Substitutions in a minibinder against a DUF3786 domain-containing protein from Nitrososphaerota

Target sequence: MSTGRRNKPASSDAELHTWVHETFNRLTRLKYEEIAKKCDVVYLKPRDKDQRGRFIINLLNRTLTVELSNGEVLDLISGKNVGVKLSYVVLEYLVNGDGSKVSGAWSPLIKGMTSQELVNYFKKMVLRPFLQTFGYERERFEAAASSLGGRRERLGGVGFSFPFLPRIRVLLQLWTGDVSSYTQPAANVSISSNTLNYLSYPAVVYACETLVAMLRKAMEKPS

Starting binder: MKKEKLDEFIEELQKLIEEHLEEYEEKFKDLSLKIEPDEDDFIEFSVQFENFDGEEKLEVGMIFEFEDDMNPPQQVYQFIEAVDEAFRR

In silico complex, binder last:
Amino acid sequence: MSTGRRNKPASSDAELHTWVHETFNRLTRLKYEEIAKKCDVVYLKPRDKDQRGRFIINLLNRTLTVELSNGEVLDLISGKNVGVKLSYVVLEYLVNGDGSKVSGAWSPLIKGMTSQELVNYFKKMVLRPFLQTFGYERERFEAAASSLGGRRERLGGVGFSFPFLPRIRVLLQLWTGDVSSYTQPAANVSISSNTLNYLSYPAVVYACETLVAMLRKAMEKPS
Amino acid sequence: MKKEKLDEFIEELQKLIEEHLEEYEEKFKDLSLKIEPDEDDFIEFSVQFENFDGEEKLEVGMIFEFEDDMNPPQQVYQFIEAVDEAFRR
Repeated sequence: MSTGRRNKPASSDAELHTWVHETFNRLTRLKYEEIAKKCDVVYLKPRDKDQRGRFIINLLNRTLTVELSNGEVLDLISGKNVGVKLSYVVLEYLVNGDGSKVSGAWSPLIKGMTSQELVNYFKKMVLRPFLQTFGYERERFEAAASSLGGRRERLGGVGFSFPFLPRIRVLLQLWTGDVSSYTQPAANVSISSNTLNYLSYPAVVYACETLVAMLRKAMEKPS
Repeated sequence: MKKEKLDEFIEELQKLIEEHLEEYEEKFKDLSLKIEPDEDDFIEFSVQFENFDGEEKLEVGMIFEFEDDMNPPQQVYQFIEAVDEAFRR
């Protein structure tokens, strides 16, 4: 619950809602024009002086709004709230962002996490669903990745980098399994080297969880 | 019983990877290999290395879930391919 760097997943939805509230309160004390520049988002000034406006933020192939009057993070097209995990990620991105840019360097995600609870969460909520869904489904992974704005990377396996937020990319690599040769599917998840200037590790893991959920949903919707 | 099979698997993987990495020892320093199982039977391979003048630093990683009937050479091949592609970048 500290406003410093968190290193464990939230213990409950209630705690995560508390994190969202705390992070939003910090956001309201910052200069919104500076945030827009640092985080590469659009700030829309309010019509009334007694209101706070909103941010417009690209996330993968979606556009989100952050309503500064109440801290809600909404999908621009549907108008629906994006949920507490993604709200936390977006708010933390805006509060902590320092303006650093993607440089093309990657940091492996698991290696940097020091909390076993978070590592276990990541394996259960990100890696396992990813491997279970796509582990033998190369072409479906490629199609789903492309539909979310993924860019093919030549870094081993079937690799795609994703523009998760304007200053953050996530790399997913898949090595498909082969039942006939008793080969298990394998994966790797990396983040652009500047990502921890914007997000704590729990927020990164929630971002990866969101990305995998969106990939799975994209696979279920044939074009 | 699962621990003994896992230890044998890791030993085989380490041997095969080290033999392959020997060809890169002249080009890079500080080659390090980490193979660690965890309590959910996930295995992480990672190789970290840099060229001798330190201007290029690279890390290659891969994680998979262990199964008793896995084919160690095939898993090693997938990892080695990833290393080779990283060197060609």

All structures and outcomes here are computed predictions of the interface and its quality, and none has been checked by experiment.

Round 1. E44L, in strand 2 of the binder, ranks worse than the starting design. The glutamate only grazes target I110, and leucine might seem a better partner for that nonpolar side chain. However, the variant cannot be placed reliably on the target, so there are no new contacts to explain the result. The starting design remains the parent.

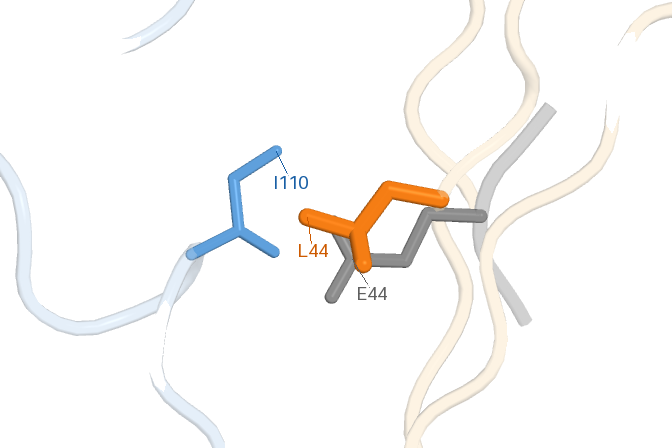
E44L beside target I110, with the old side chain in gray, the new one in orange and the target in blue. These views use one predicted model apiece and draw its polar contacts as dashes; the discussion ignores those that don't recur across predictions.

Round 2. E44I and A82S together improve the modelled interface. Binder I44 now rests against target I110, and its β-branched shape may suit a strand better than leucine does. In helix 2, S82 keeps the alanine's contact with target W175 and adds a hydrogen bond to it. Either change could account for the gain, and both enter the parent.

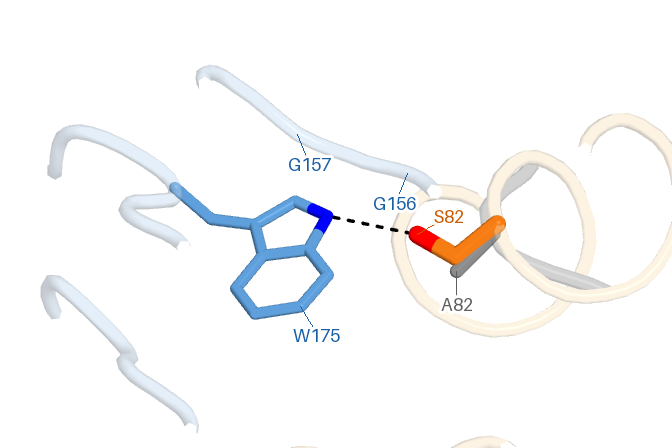
A82S with target G156, G157 and W175.

Round 3. Q75H, in helix 2, is expected to help. The glutamine hydrogen-bonds to the backbone of target Q184. Histidine preserves that bond and also lies against target T183 and Q184, so its ring probably adds packing surface while serving the same polar role. H75 is carried forward.

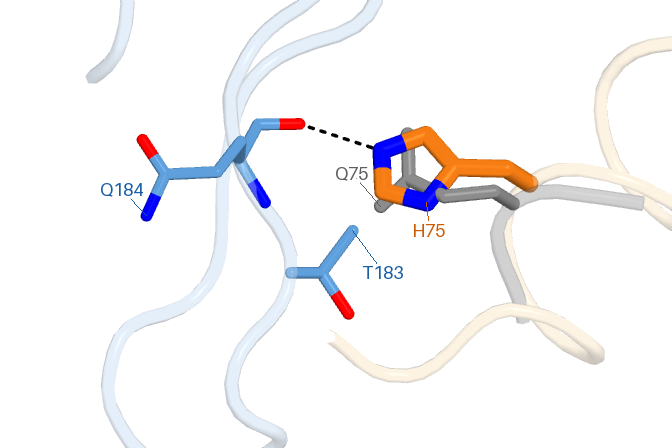
Q75H with target T183 and Q184.

Round 4. E65F, in strand 3, is strongly disfavored by the calculation. The parent's glutamate forms a salt bridge with target R128, which phenylalanine cannot make, and the variant has no dependable binding geometry. The charge pair likely helps anchor the binder. E65 stays.

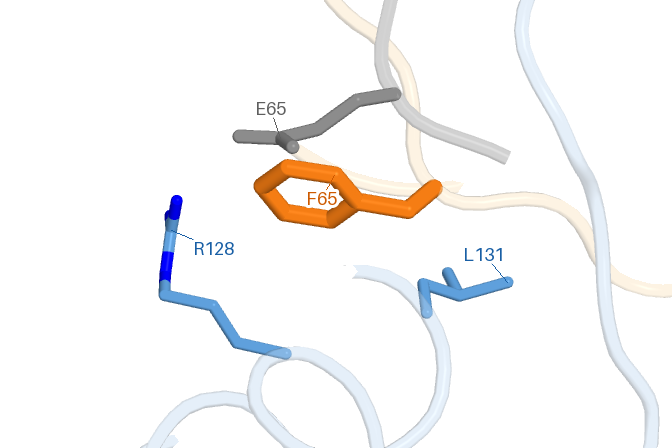
E65F with target R128 and L131.

Round 5. F42W, in strand 2, ranks about level with the parent. Phenylalanine already contacts target K123, L127 and R128, and the larger indole also reaches L131. Helix 2 gains contacts, including a hydrogen bond from Q78 to the backbone of target T176, but binder G61 and N71 lose their bonds to target N188 and S181, respectively. These shifts may cancel out, and the parent is unchanged.

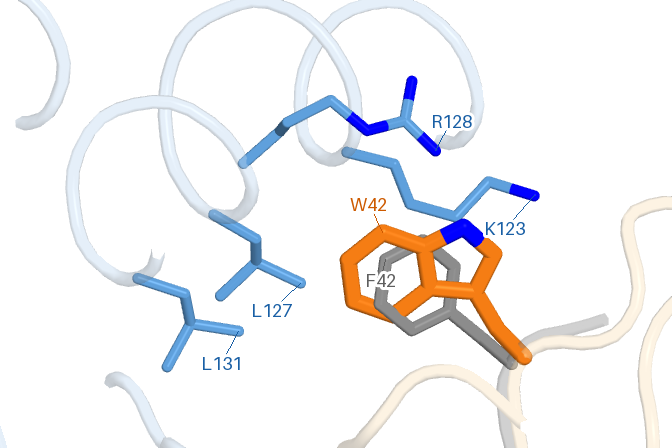
F42W with target K123, L127, R128 and L131.

Round 6. For R89K, at the binder's C-terminus, the predicted effect is negative. Arginine lies against target L155, whereas lysine hardly reaches it. Since the charge is conserved, the reduced packing is the likelier cause. R89 is retained.

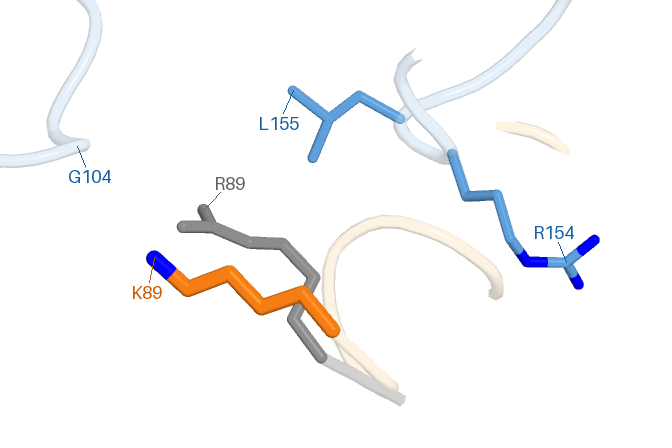
R89K with target G104, R154 and L155.

Round 7. With Q78L and E85Y, both in helix 2, the modelled interface deteriorates sharply. In the parent, Q78 sits against target W175, while E85 contacts target R154 and hydrogen-bonds to the backbone of target G156. The variant's placement is too uncertain to show what replaces these contacts. A more hydrophobic helix face may fit poorly here, but the two effects cannot be separated. Neither substitution is kept.

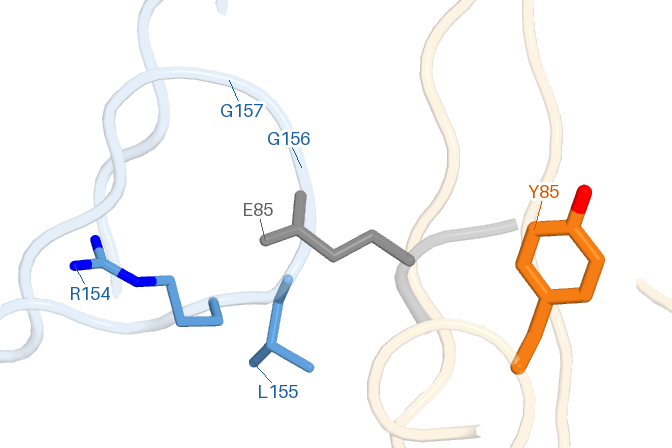
E85Y, with the variant overlaid on the parent's pose, near target R154, L155, G156 and G157.

Round 8. G61V, in strand 3, ranks better. Glycine offers only a backbone hydrogen bond to target N188, and valine trades this for packing against target P108 and N188. It plausibly fills empty space, and its preference for β structure may also steady the strand. V61 joins the parent.

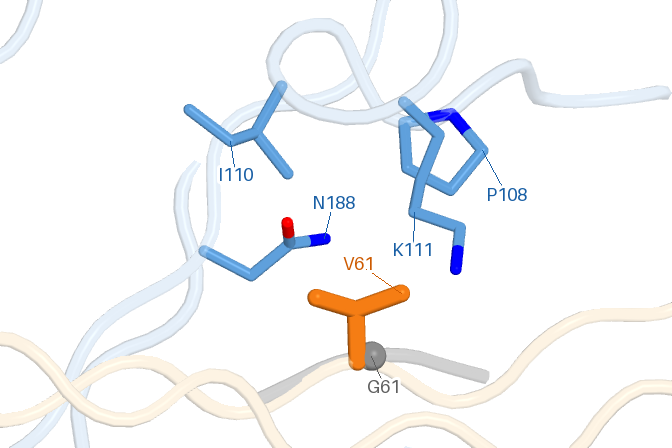
G61V with target P108, I110, K111 and N188.

Round 9. D69H, in the loop after strand 3, is predicted to be about neutral. Aspartate leans on target Y182, while histidine only brushes it, which suggests that this contact contributes little. The parent keeps D69.

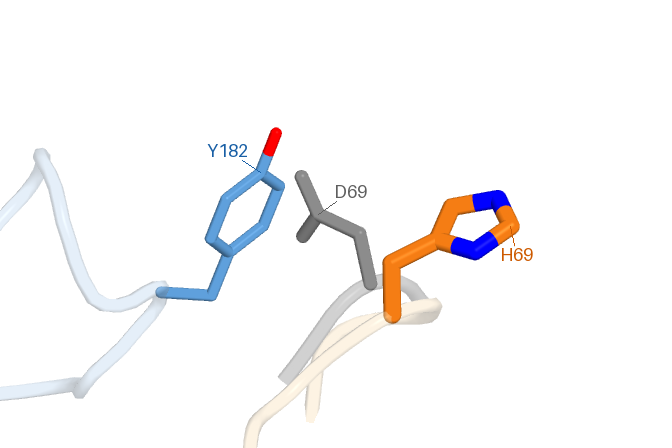
D69H with target Y182.

Round 10. F42W combined with F64I is favored by the calculation. W42 again extends the contact with target K123, L127 and R128 to L131, and I64 in strand 3 meets target A186 as phenylalanine did. Binder D40 loses a salt bridge with target K123, but D38 gains a hydrogen bond to target Q116, and binder E39 now touches that glutamine and hydrogen-bonds to target N120. Because F42W alone is neutral in round 5, the gain may come from I64, from the pairing, or from a parent that now carries V61. Both substitutions are adopted.

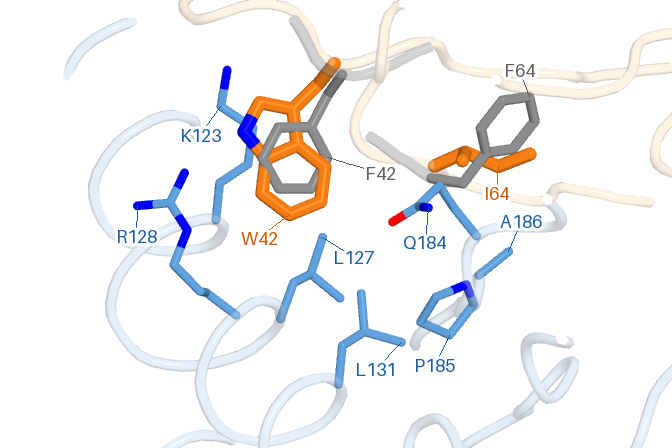
F42W and F64I with target K123, L127, R128, L131 and A186.

Round 11. D68K leaves the ranking essentially unchanged. Neither side chain at this loop position engages the target consistently, which may be why the charge reversal is tolerated. Elsewhere, binder A86 picks up target L155, while binder D38 and E39 let go of target Q116 and N120. The substitution is set aside.

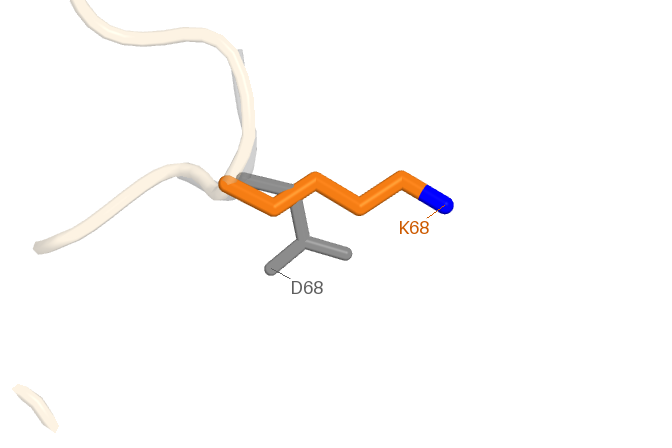
D68K, with no target residue close enough to draw.

Round 12. L6I, F45I and R88N, taken together, have a positive predicted effect. They lie in helix 1, strand 2 and helix 2, respectively, and none makes lasting contact with the target before or after. Binder A86 gains contact with target L155, but it also does so in round 11 without a net benefit, so the contacts leave the result largely unexplained. A change in the binder's own packing is possible. All three pass into the parent.

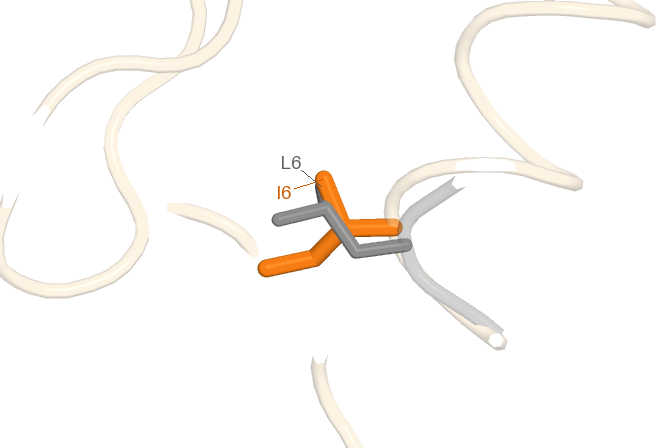
L6I, with no target residue near enough to show.

Round 13. E67A, in the loop after strand 3, makes no appreciable difference to the prediction. Alanine contacts target Q184 just as glutamate does, so the carboxylate appears dispensable. The parent retains E67.

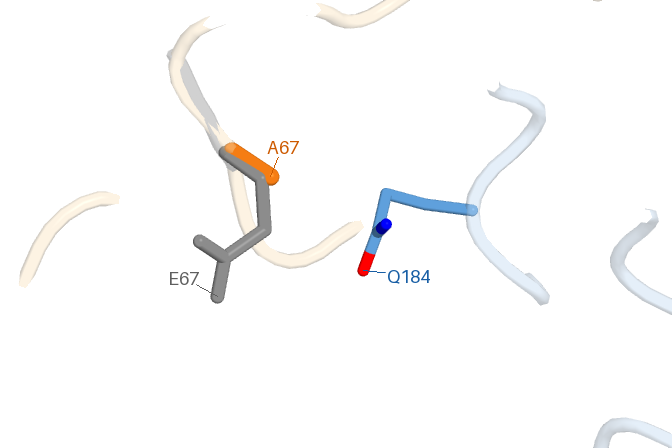
E67A with target Q184.

Round 14. V61R with N71Y is expected to hurt. R61 maintains the valine's contacts with target P108 and N188, although it brings a positive charge near target K111. In the binder loop, Y71 keeps the backbone pairing with target Y182 but loses the asparagine's packing there and its hydrogen bond to the backbone of target S181. Hydrogen bonds to target Q116 and N120 also disappear, as does the contact between binder I44 and target I110. Either substitution could be responsible, and both are dropped.

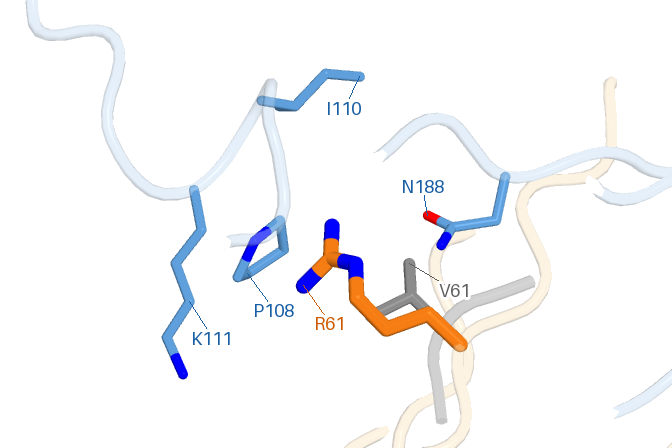
V61R with target P108, I110, K111 and N188.

Round 15. K2T, in helix 1, ranks about the same as the parent. This is consistent with a position where neither lysine nor threonine has a persistent partner on the target. K2 stays.

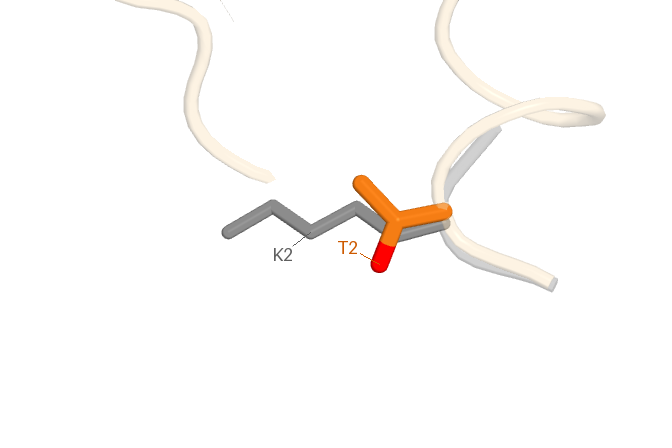
K2T, with no target residue within drawing distance.

Round 16. I10L paired with E67A ranks worse. Position 10, in helix 1, has no stable contact with the target in either form, and A67 still meets target Q184. Binder D38 loses its hydrogen bond to target Q116, while binder E65 gains a backbone hydrogen bond to target Q184 and binder E85 a salt bridge with target R154. These mixed changes give no clear explanation. As E67A alone is neutral on this parent, I10L is the likelier cause, perhaps through the binder's internal packing. Neither is carried forward.

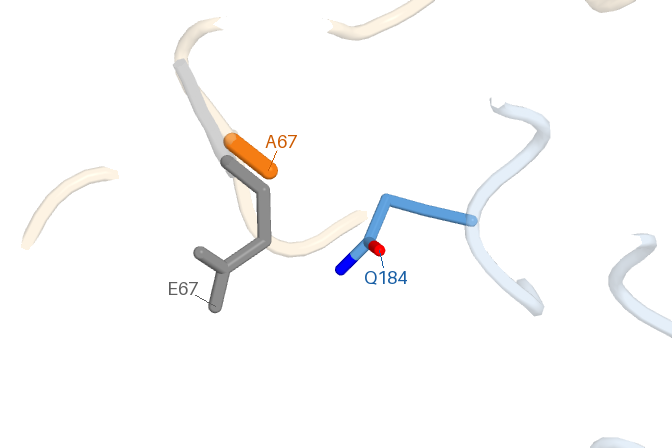
E67A beside target Q184.

Round 17. With E85V, the modelled interface neither improves nor deteriorates noticeably. Valine gives up the hydrogen bond to the backbone of target G156, stays against target R154 and adds L155. Nearby, binder S82 loses packing with target G156 and W175 and a bond to the G157 backbone, while the binder's strands gain contacts with target K111 and R128. The exchange appears roughly even, and E85 remains.

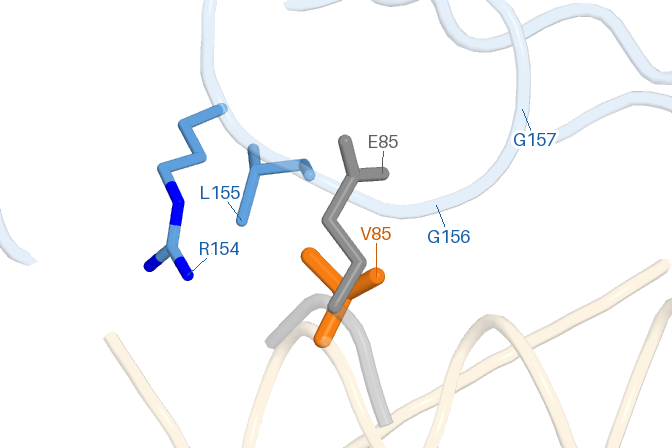
E85V with target R154, L155, G156 and G157.

Round 18. E67P is disfavored by the calculation. Proline still touches target Q184, but binder N71 loses its backbone pairing with target Y182, and binder H75 comes away from target T183. Contacts around target Q116 and K123 also rearrange. Since alanine alone is tolerated here, proline's restricted backbone probably distorts the loop. The parent stands.

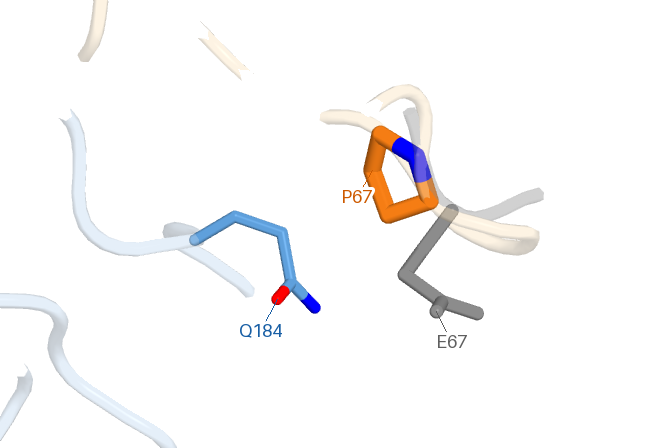
E67P with target Q184.

The best design is the parent established in round 12, carrying L6I, F42W, E44I, F45I, G61V, F64I, Q75H, A82S and R88N. It ranks far better than the starting binder, and its interface is predicted with confidence.

Final binder: MKKEKIDEFIEELQKLIEEHLEEYEEKFKDLSLKIEPDEDDWIIISVQFENFDGEEKLEVVMIIEFEDDMNPPQHVYQFIESVDEAFNR

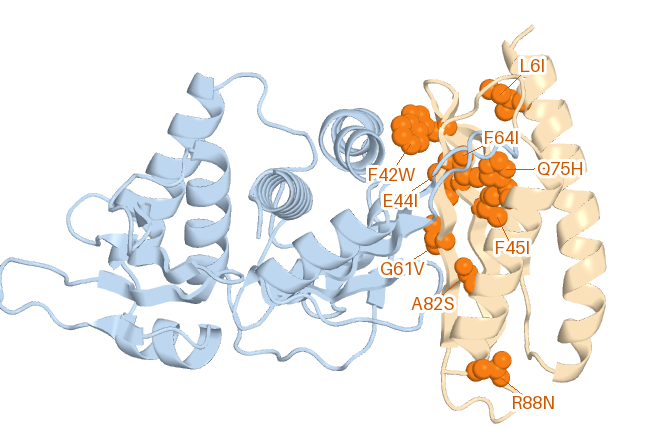
The whole final complex, with the target in pale blue, the binder in pale orange and the side chains that differ from the start as orange spheres.

Against this target, the predictions favor a binder whose strand 3 pairs with the target backbone, through binder I63 and target A187, amid nonpolar side chains. Binder V61 covers target P108 and N188, binder I44 and I63 meet target I110, and binder M62 and I64 meet target A186. Among the β-branched replacements, only V61 shows a benefit in isolation. Binder position 42 accommodates an aromatic ring against target K123 and L127, with tryptophan favored only in combination. Acidic residues complement the target's basic ones: binder E65 pairs with target R128, binder E59 with target K111, and binder D38 with target K123.

Along the binder's loop and helix 2, the predictions favor polar side chains that both pack and hydrogen-bond. Binder N71 and H75 hold the target loop from S181 to Q184, and binder Q78 and S82 sit against target W175. At binder position 89, arginine is preferred to lysine beside target L155.

The calculations argue most strongly against replacing binder E65 with phenylalanine and against combining Q78L with E85Y. They also disfavor leucine at 44, proline at 67, and V61R with N71Y. E67A, D68K, D69H and E85V are each tolerated without a predicted gain. Binder positions that lack target contacts still deserve care, since rounds that alter them move the ranking in both directions.